Scientist: A tyrosine sits on a strand of TusB, a sulfur transfer complex subunit from Gallibacterium, within reach of a nanobody's CDR3 loop.

The target sequence is: MFYTLSHHHYDPQQLQALIANIIEQDALLCWQDGVLLPIKYPTIFQPISHYYLLENDVVARDLLSYFSTQQTNFSLITLADLVKLTEEYHPQIGL

The starting nanobody is: QVQLQESGGGLVQAGGSLRLSCAASGHTFSIVSMGWFRQAPGKEREFVGAIRWQNGKTSYADSVKDRFTISRDNAKNTVYLEMNNLKPEDTAVYYCAAAAILPRRVRDESWYEYWGQGTQVTVSS

Modelled complex:
Amino acid sequence: MFYTLSHHHYDPQQLQALIANIIEQDALLCWQDGVLLPIKYPTIFQPISHYYLLENDVVARDLLSYFSTQQTNFSLITLADLVKLTEEYHPQIGL
Amino acid sequence: QVQLQESGGGLVQAGGSLRLSCAASGHTFSIVSMGWFRQAPGKEREFVGAIRWQNGKTSYADSVKDRFTISRDNAKNTVYLEMNNLKPEDTAVYYCAAAAILPRRVRDESWYEYWGQGTQVTVSS
Repeated sequence: MFYTLSHHHYDPQQLQALIANIIEQDALLCWQDGVLLPIKYPTIFQPISHYYLLENDVVARDLLSYFSTQQTNFSLITLADLVKLTEEYHPQIGL
Repeated sequence: QVQLQESGGGLVQAGGSLRLSCAASGHTFSIVSMGWFRQAPGKEREFVGAIRWQNGKTSYADSVKDRFTISRDNAKNTVYLEMNNLKPEDTAVYYCAAAAILPRRVRDESWYEYWGQGTQVTVSS
């Protein structure tokens, strides 16, 4: 499964339940306003083994220096990397 | 954009040791894994080993396990390949590679988006 989070707010209990159900065959991307979620809910994102942030959306919100100093269970990806995720993970589920 | 530059290749006698370096520059925040591949003349490029950037976890091809060690220096954005007990069959061009997406198949070169130019290692008998 390829999960994408695009909003700056989700119910924290529902968000935690989603992240707890992510398995190694899945991928998680925060993009658009969703790049704010690891900042708002750091304890919810801490246990996930790895997730992605779209760099364009991080840069657009002036967050690049914030994420560059953080613990790295995430990576910043380009639009080309996003295309590769959509090719390798199915189905895509936008939330 | 990520640029990779290998260095440290050369001629070494069998049983000897060599350390390769791979310096990453540019958009290095997007790198999640770095790997070493090699290509001997007339052969296909093969996996040597990889390191996960976040936790330093390594994996190696069976042919180099216990002889080669991958390490990293996060401050210099550099990965090293320490090669010990070298054999003539280790003669190859060695390539550094980097992935922006965590490889589902760490040994599969198609998961590595960025590649260096390669450095020649020649092991004489």

Colleague: That is target Y52, numbering each chain sequentially, without an antibody scheme. The site also takes in the strand around L76 and the helix carrying K84 and E88. All structures and effects here come from computation, not experiment. Each variant is compared with the reference, the best design up to that point.

Scientist: What does R52L+I101P do? Binder R52 grazes target S49 and H50, while I101 rests against target Y52, D81, K84 and L85.

Colleague: It ranks far lower, with no reliable binding mode. Proline may fit the hollow between strand and helix poorly, but either mutation could be responsible.

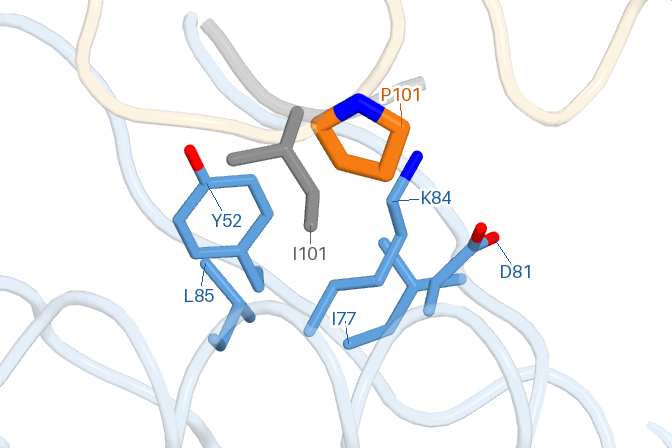
I101P beside target Y52, D81, K84 and L85, with the old side chain gray, the new one orange and target residues blue. Throughout, dashed lines are the polar contacts of just the one model drawn; the description keeps to bonds found in a majority of the models.

Scientist: And R104Y? This CDR3 arginine hydrogen-bonds to the backbone of target E88 and leans on Y89.

Colleague: Predicted affinity is far lower, and no convincing complex forms. A rigid aromatic ring probably suits this end of the helix badly.

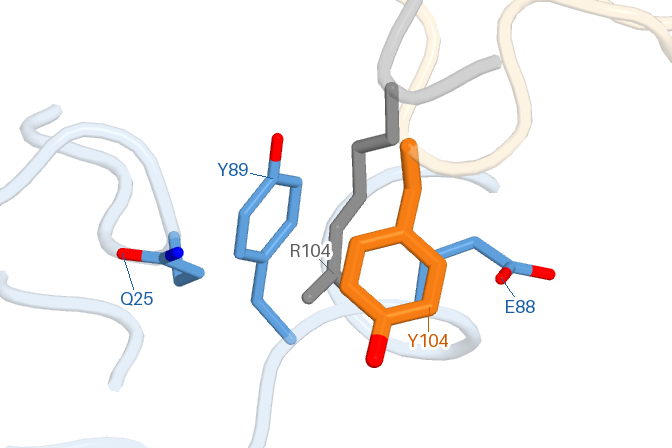
R104Y near target E88 and Y89.

Scientist: What about V32A+A100S? In CDR1, V32 contacts target H50; in CDR3, A100 only brushes target Y52, S75, I77 and D81.

Colleague: The pair outperforms the start in silico and becomes the reference. A32 just skims H50 and S75, and the S100 backbone hydrogen-bonds to S75. Less bulk at 32 may let the loops settle closer, though the effects aren't separated.

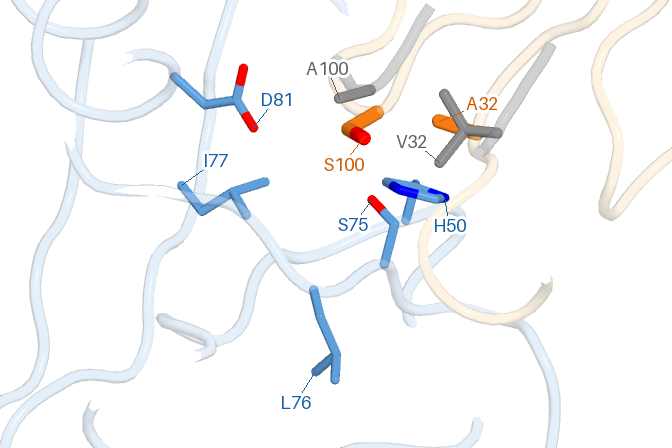
V32A+A100S near target H50, S75 and I77.

Scientist: Take I101Y+L102E. I101 sits between strand and helix; binder L102 lies against target H50, with its backbone bonded to Y52.

Colleague: This variant ranks far lower and has no dependable pose. Tyrosine could crowd the hollow, and partly burying a glutamate could be costly.

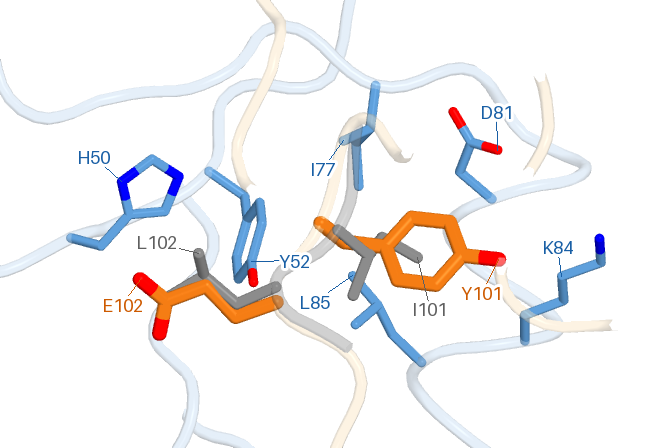
I101Y+L102E near target H50, Y52 and L85.

Scientist: How about R104P+E113D? R104 still meets target E88 and Y89, and binder E113 lies near the similarly charged target D81.

Colleague: Predicted affinity is higher, so both are kept. P104 nestles against E88. D113 remains near D81 but forms a salt bridge with target K84, and binder F29 gains a backbone-to-backbone hydrogen bond with target L76. Proline may steady the loop, but neither mutation can claim the gain alone.

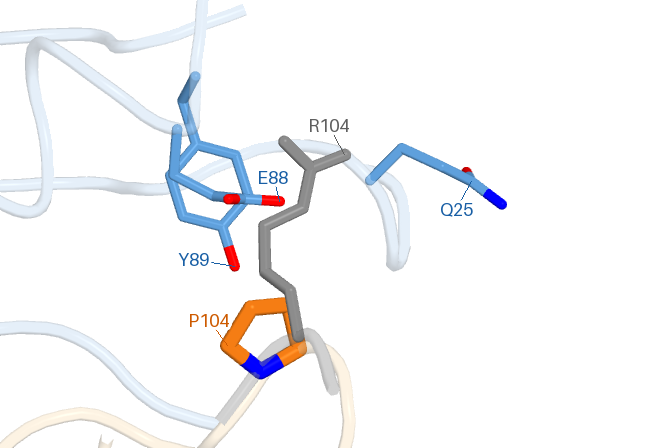
R104P near target E88 and Y89.

Scientist: What happens with F29L? Besides that backbone bond, this CDR1 phenylalanine touches target L64, S68 and L76.

Colleague: It ranks higher and is carried forward. Leucine keeps the bond and the S68 and L76 contacts, trading L64 for F67 and F74. A smaller, branched side chain seems to fit better into this hydrophobic groove between helix and strand.

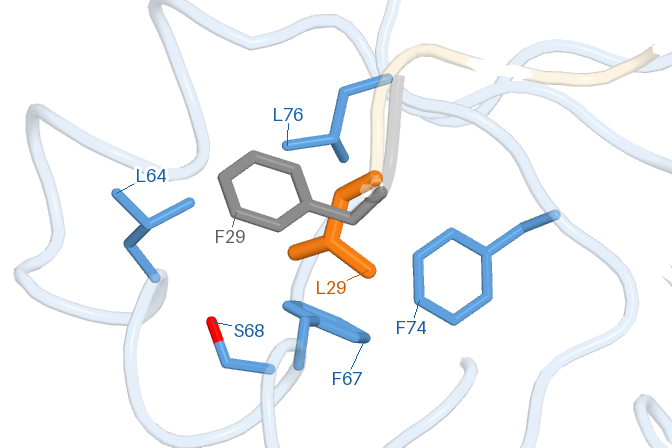
F29L among target L64, F67, S68, F74 and L76.

Scientist: And A32I+S100G? A32 lightly touches target H50 and S75, and S100 has its backbone bond to S75.

Colleague: That underperforms heavily in silico, leaving no trustworthy pose. Isoleucine may crowd the strand, or glycine may loosen CDR3.

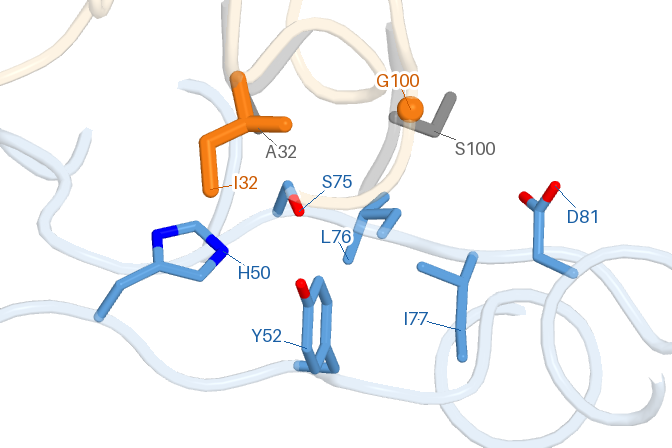
A32I+S100G near target H50, Y52 and S75.

Scientist: Consider A32G+I101F, which changes that same alanine and the isoleucine lying against target Y52 and L85.

Colleague: Predicted affinity is much lower, and the nanobody cannot be placed with confidence. Phenylalanine may be too large for the hollow, though extra flexibility from glycine could also matter.

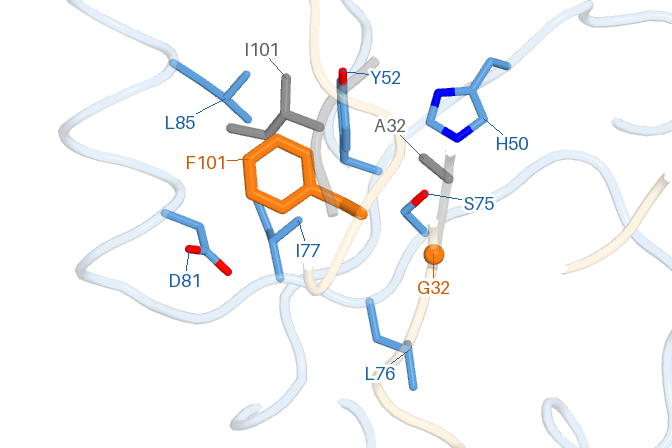
A32G+I101F near target H50, Y52 and L85.

Scientist: What of L29P+I31E+L102F? L29 fills the groove and bonds to target L76, I31 grazes target S75, and L102 covers target H50.

Colleague: It ranks far lower, without a credible complex. Proline lacks the backbone NH that pairing with a strand can require, but the added charge and the larger ring are suspects too.

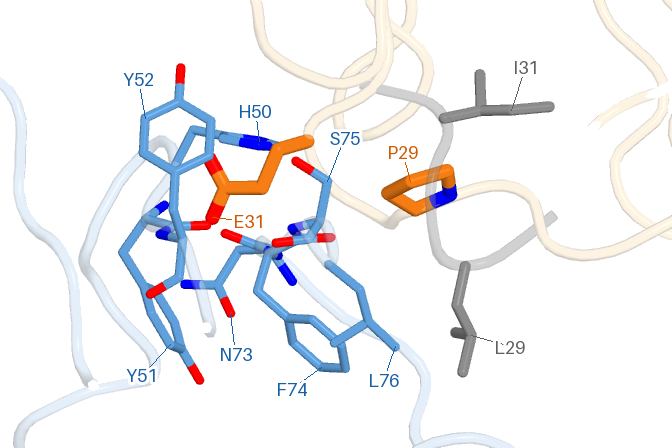
L29P+I31E, overlaid on the reference pose, near target F74, S75 and L76.

Scientist: How does S30T+L102V fare? Binder S30 brushes target E55, S75 and L76, and L102 meets H50 and Y52 as before.

Colleague: It underperforms by a wide margin in silico. T30 makes the same faint contacts; V102 keeps the Y52 bond but loses H50. Binder H27 and Q54 gain contacts, while L29 leaves target F67, and binder S100 and S110 lose their backbone bonds to target S75 and K84. Valine may be too short, letting the whole nanobody shift.

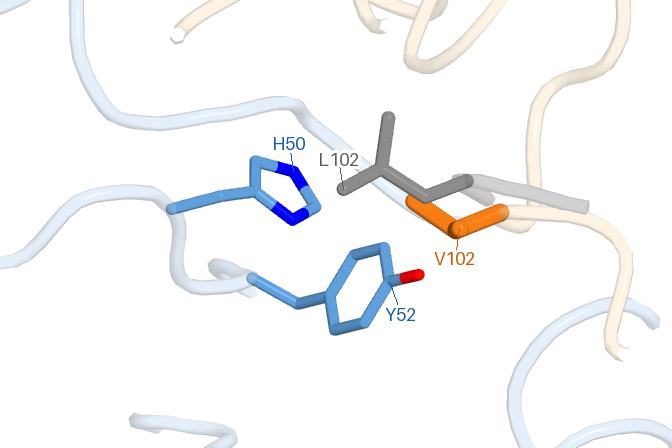
L102V beside target H50 and Y52.

Scientist: And L102R+P104G, replacing the leucine on target H50 and the proline on target E88?

Colleague: Predicted affinity is far lower. R102 retains H50 and Y52 and bonds to the backbone of target D26, and binder K57 pairs with target E24. But G104 loses hold of the target, and the same L29, S100 and S110 contacts disappear. The new polar contacts apparently don't make up for a looser or displaced loop.

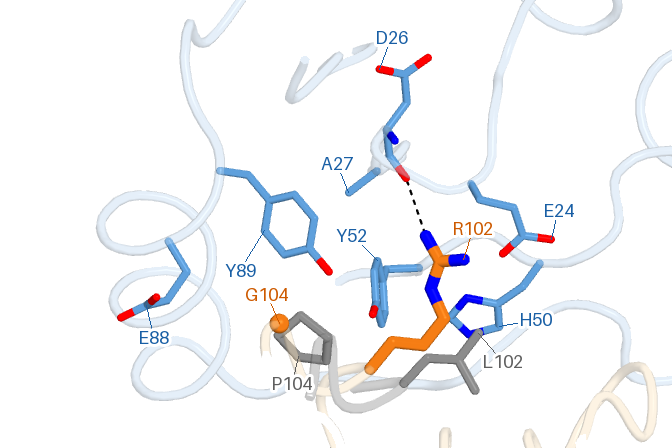
L102R+P104G near target D26, H50, Y52 and E88.

Scientist: What about S30F+M34V+N55S? S30 skims target E55, S75 and L76, while binder M34 and N55 make no lasting contact.

Colleague: This outperforms the reference in silico and replaces it. F30 spreads across target E55, L76, I77 and T78; V34 and S55 stay off the interface. The ring's added coverage is the likeliest explanation, though indirect help from the other mutations is possible.

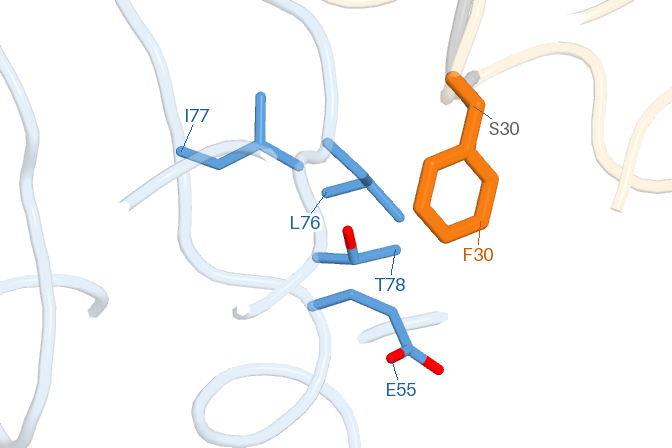
S30F against target E55, L76, I77 and T78.

Scientist: Take S100A+D113E. S100 bonds to target S75, and D113 pairs with target K84 while sitting near D81.

Colleague: It ranks about the same, so the reference stands. A100 keeps the backbone bond, which evidently needs no serine hydroxyl. E113 stays near D81 and loses the salt bridge. That hints that the earlier gains owed more to V32A and R104P.

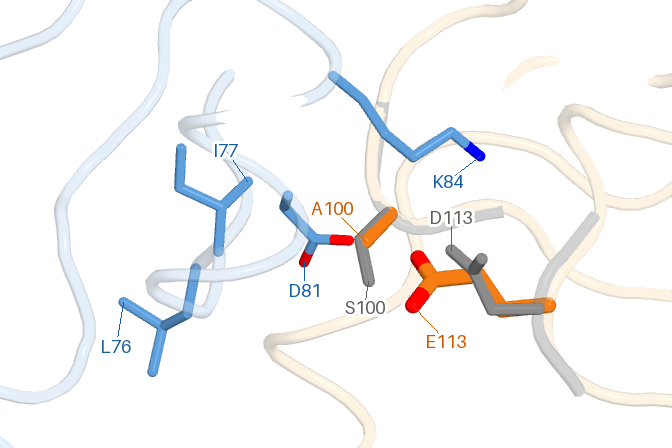
S100A+D113E near target I77, D81 and K84.

Scientist: And I101P+R105H? I101 occupies its hollow, and binder R105 now forms a salt bridge with target E88.

Colleague: The variant ranks much lower. P101 keeps target Y52, D81 and L85 but loses K84, and H105 disengages. S100 bonds to D81 instead of S75, and the L29 contact with F67 and the S110 bond to K84 vanish. Both a distorted loop and the lost charge pair could contribute.

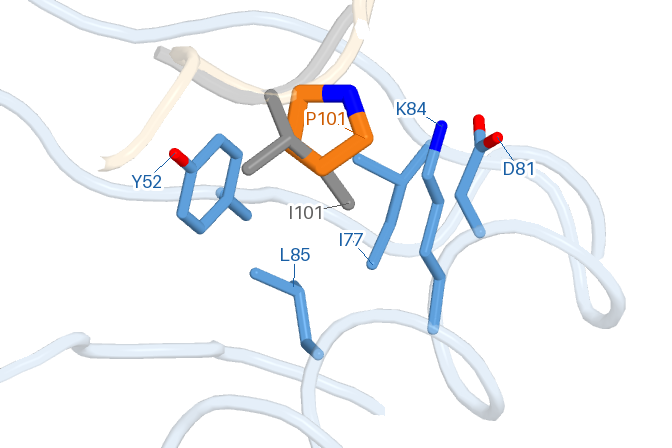
I101P near target Y52, D81, K84 and L85.

Scientist: What does R52K+D113A do? In the reference, binder R52 is salt-bridged to target E24, and D113 to target K84.

Colleague: Predicted affinity is essentially unchanged, and neither mutation is kept. Both positions lose contact, while binder Q54 gains a hydrogen bond to the backbone of target T72. Those bridges may be worth little, perhaps because water competes for them, and A113 also removes a negative charge near D81.

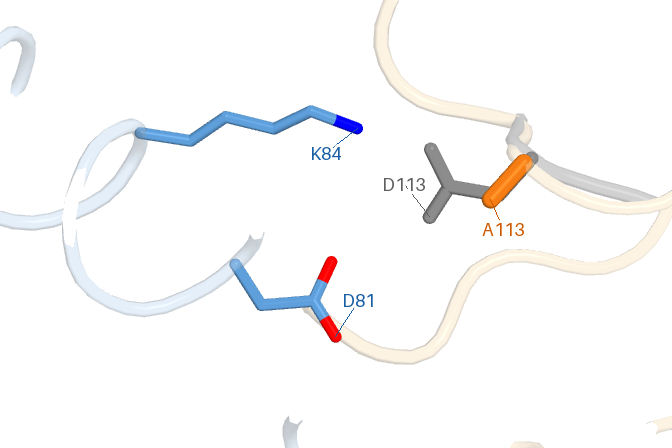
D113A near target D81 and K84.

Scientist: How about I101L+P104Y, changing the isoleucine in the hollow and the proline against target E88?

Colleague: It underperforms sharply in silico. L101 keeps the old contacts and adds target I77, Y104 trades E88 for Y89, and D113 loses its bridge. The contacts hardly explain so large a drop, but tyrosine at 104 also did badly alone, making it the stronger suspect.

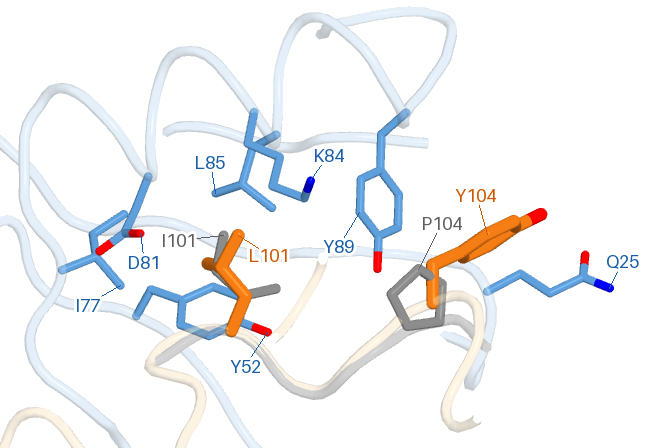
I101L+P104Y near target Y52, I77, L85 and Y89.

Scientist: And L29W+D113Y? L29 contacts target F67, S68, F74 and L76, and D113 pairs with target K84.

Colleague: That ranks lower. W29 keeps the backbone bond but swaps F67 and F74 for L64, much like the original phenylalanine. Y113 leans on K84, which I101 no longer touches. Tryptophan probably cannot settle into the groove, though the tyrosine may share the cost.

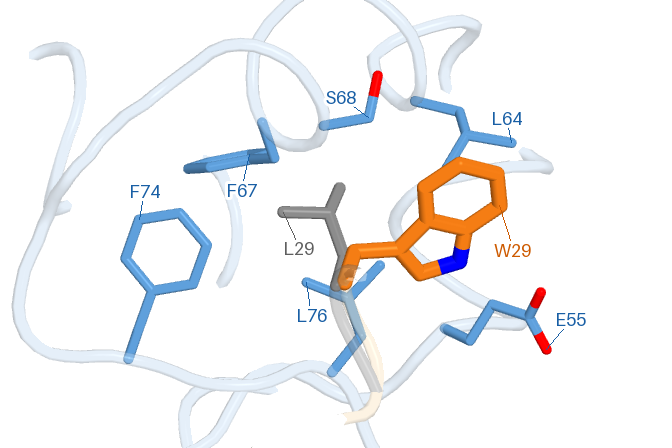
L29W among target L64, F67, S68, F74 and L76.

Scientist: What about L29R+F30R+R52L? L29 sits in the groove, F30 covers target E55 and L76 through T78, and binder R52 pairs with target E24.

Colleague: Predicted affinity is lower. R29 keeps the L76 bond and adds one to the F74 backbone, but loses F67. R30 forms a salt bridge with E55 while giving up I77 and T78, and binder L52 makes no lasting contact. Polar bonds seem a poor exchange for hydrophobic coverage here.

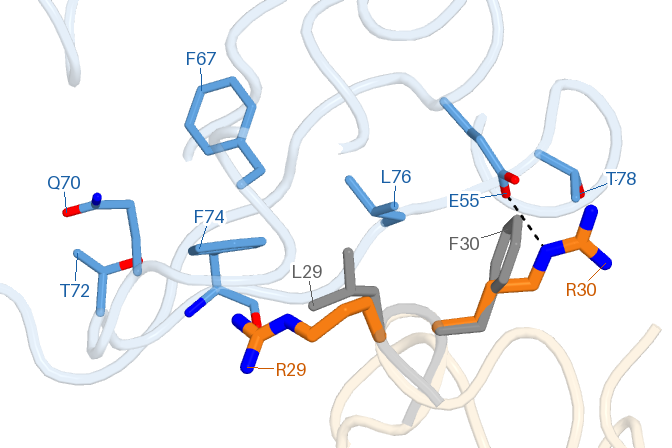
L29R+F30R near target E55, F67, F74, L76 and T78.

Scientist: Which design comes out on top?

Colleague: The one carrying F29L+S30F+V32A+M34V+N55S+A100S+R104P+E113D. It ranks far higher than the start, with a confidently predicted interface.

Its sequence is: QVQLQESGGGLVQAGGSLRLSCAASGHTLFIASVGWFRQAPGKEREFVGAIRWQSGKTSYADSVKDRFTISRDNAKNTVYLEMNNLKPEDTAVYYCAAASILPPRVRDESWYDYWGQGTQVTVSS

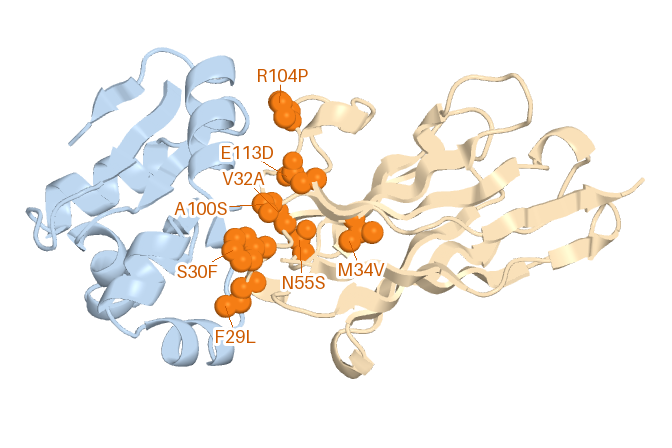
The whole final complex, with the target pale blue, the binder pale orange and side chains that differ from the start as orange spheres.

Scientist: So what does this target want from a binder?

Colleague: The predictions favor hydrophobic side chains of fitting size, supported by backbone hydrogen bonds. In CDR1, that means leucine at 29 for the groove by target F67 and F74, with its backbone paired to L76, phenylalanine at 30 over L76 through T78, and a small alanine at 32.

In CDR3, they favor keeping I101 between target Y52 and L85, and L102 on target H50. Every variant altering either ranks far lower, although always with other mutations present. Binder P104, R105, S110 and W111 hold the helix at target K84 and E88. Position 100 accepts serine or alanine, and the salt bridges from binder 52 and 113 look optional.

The clearest thing to avoid is tyrosine at 104. With less certainty, the predictions also disfavor proline or aromatic rings at 101, glycine in these loops, large rings or proline at 29, and charges replacing the hydrophobic side chains at 29, 30 and 102.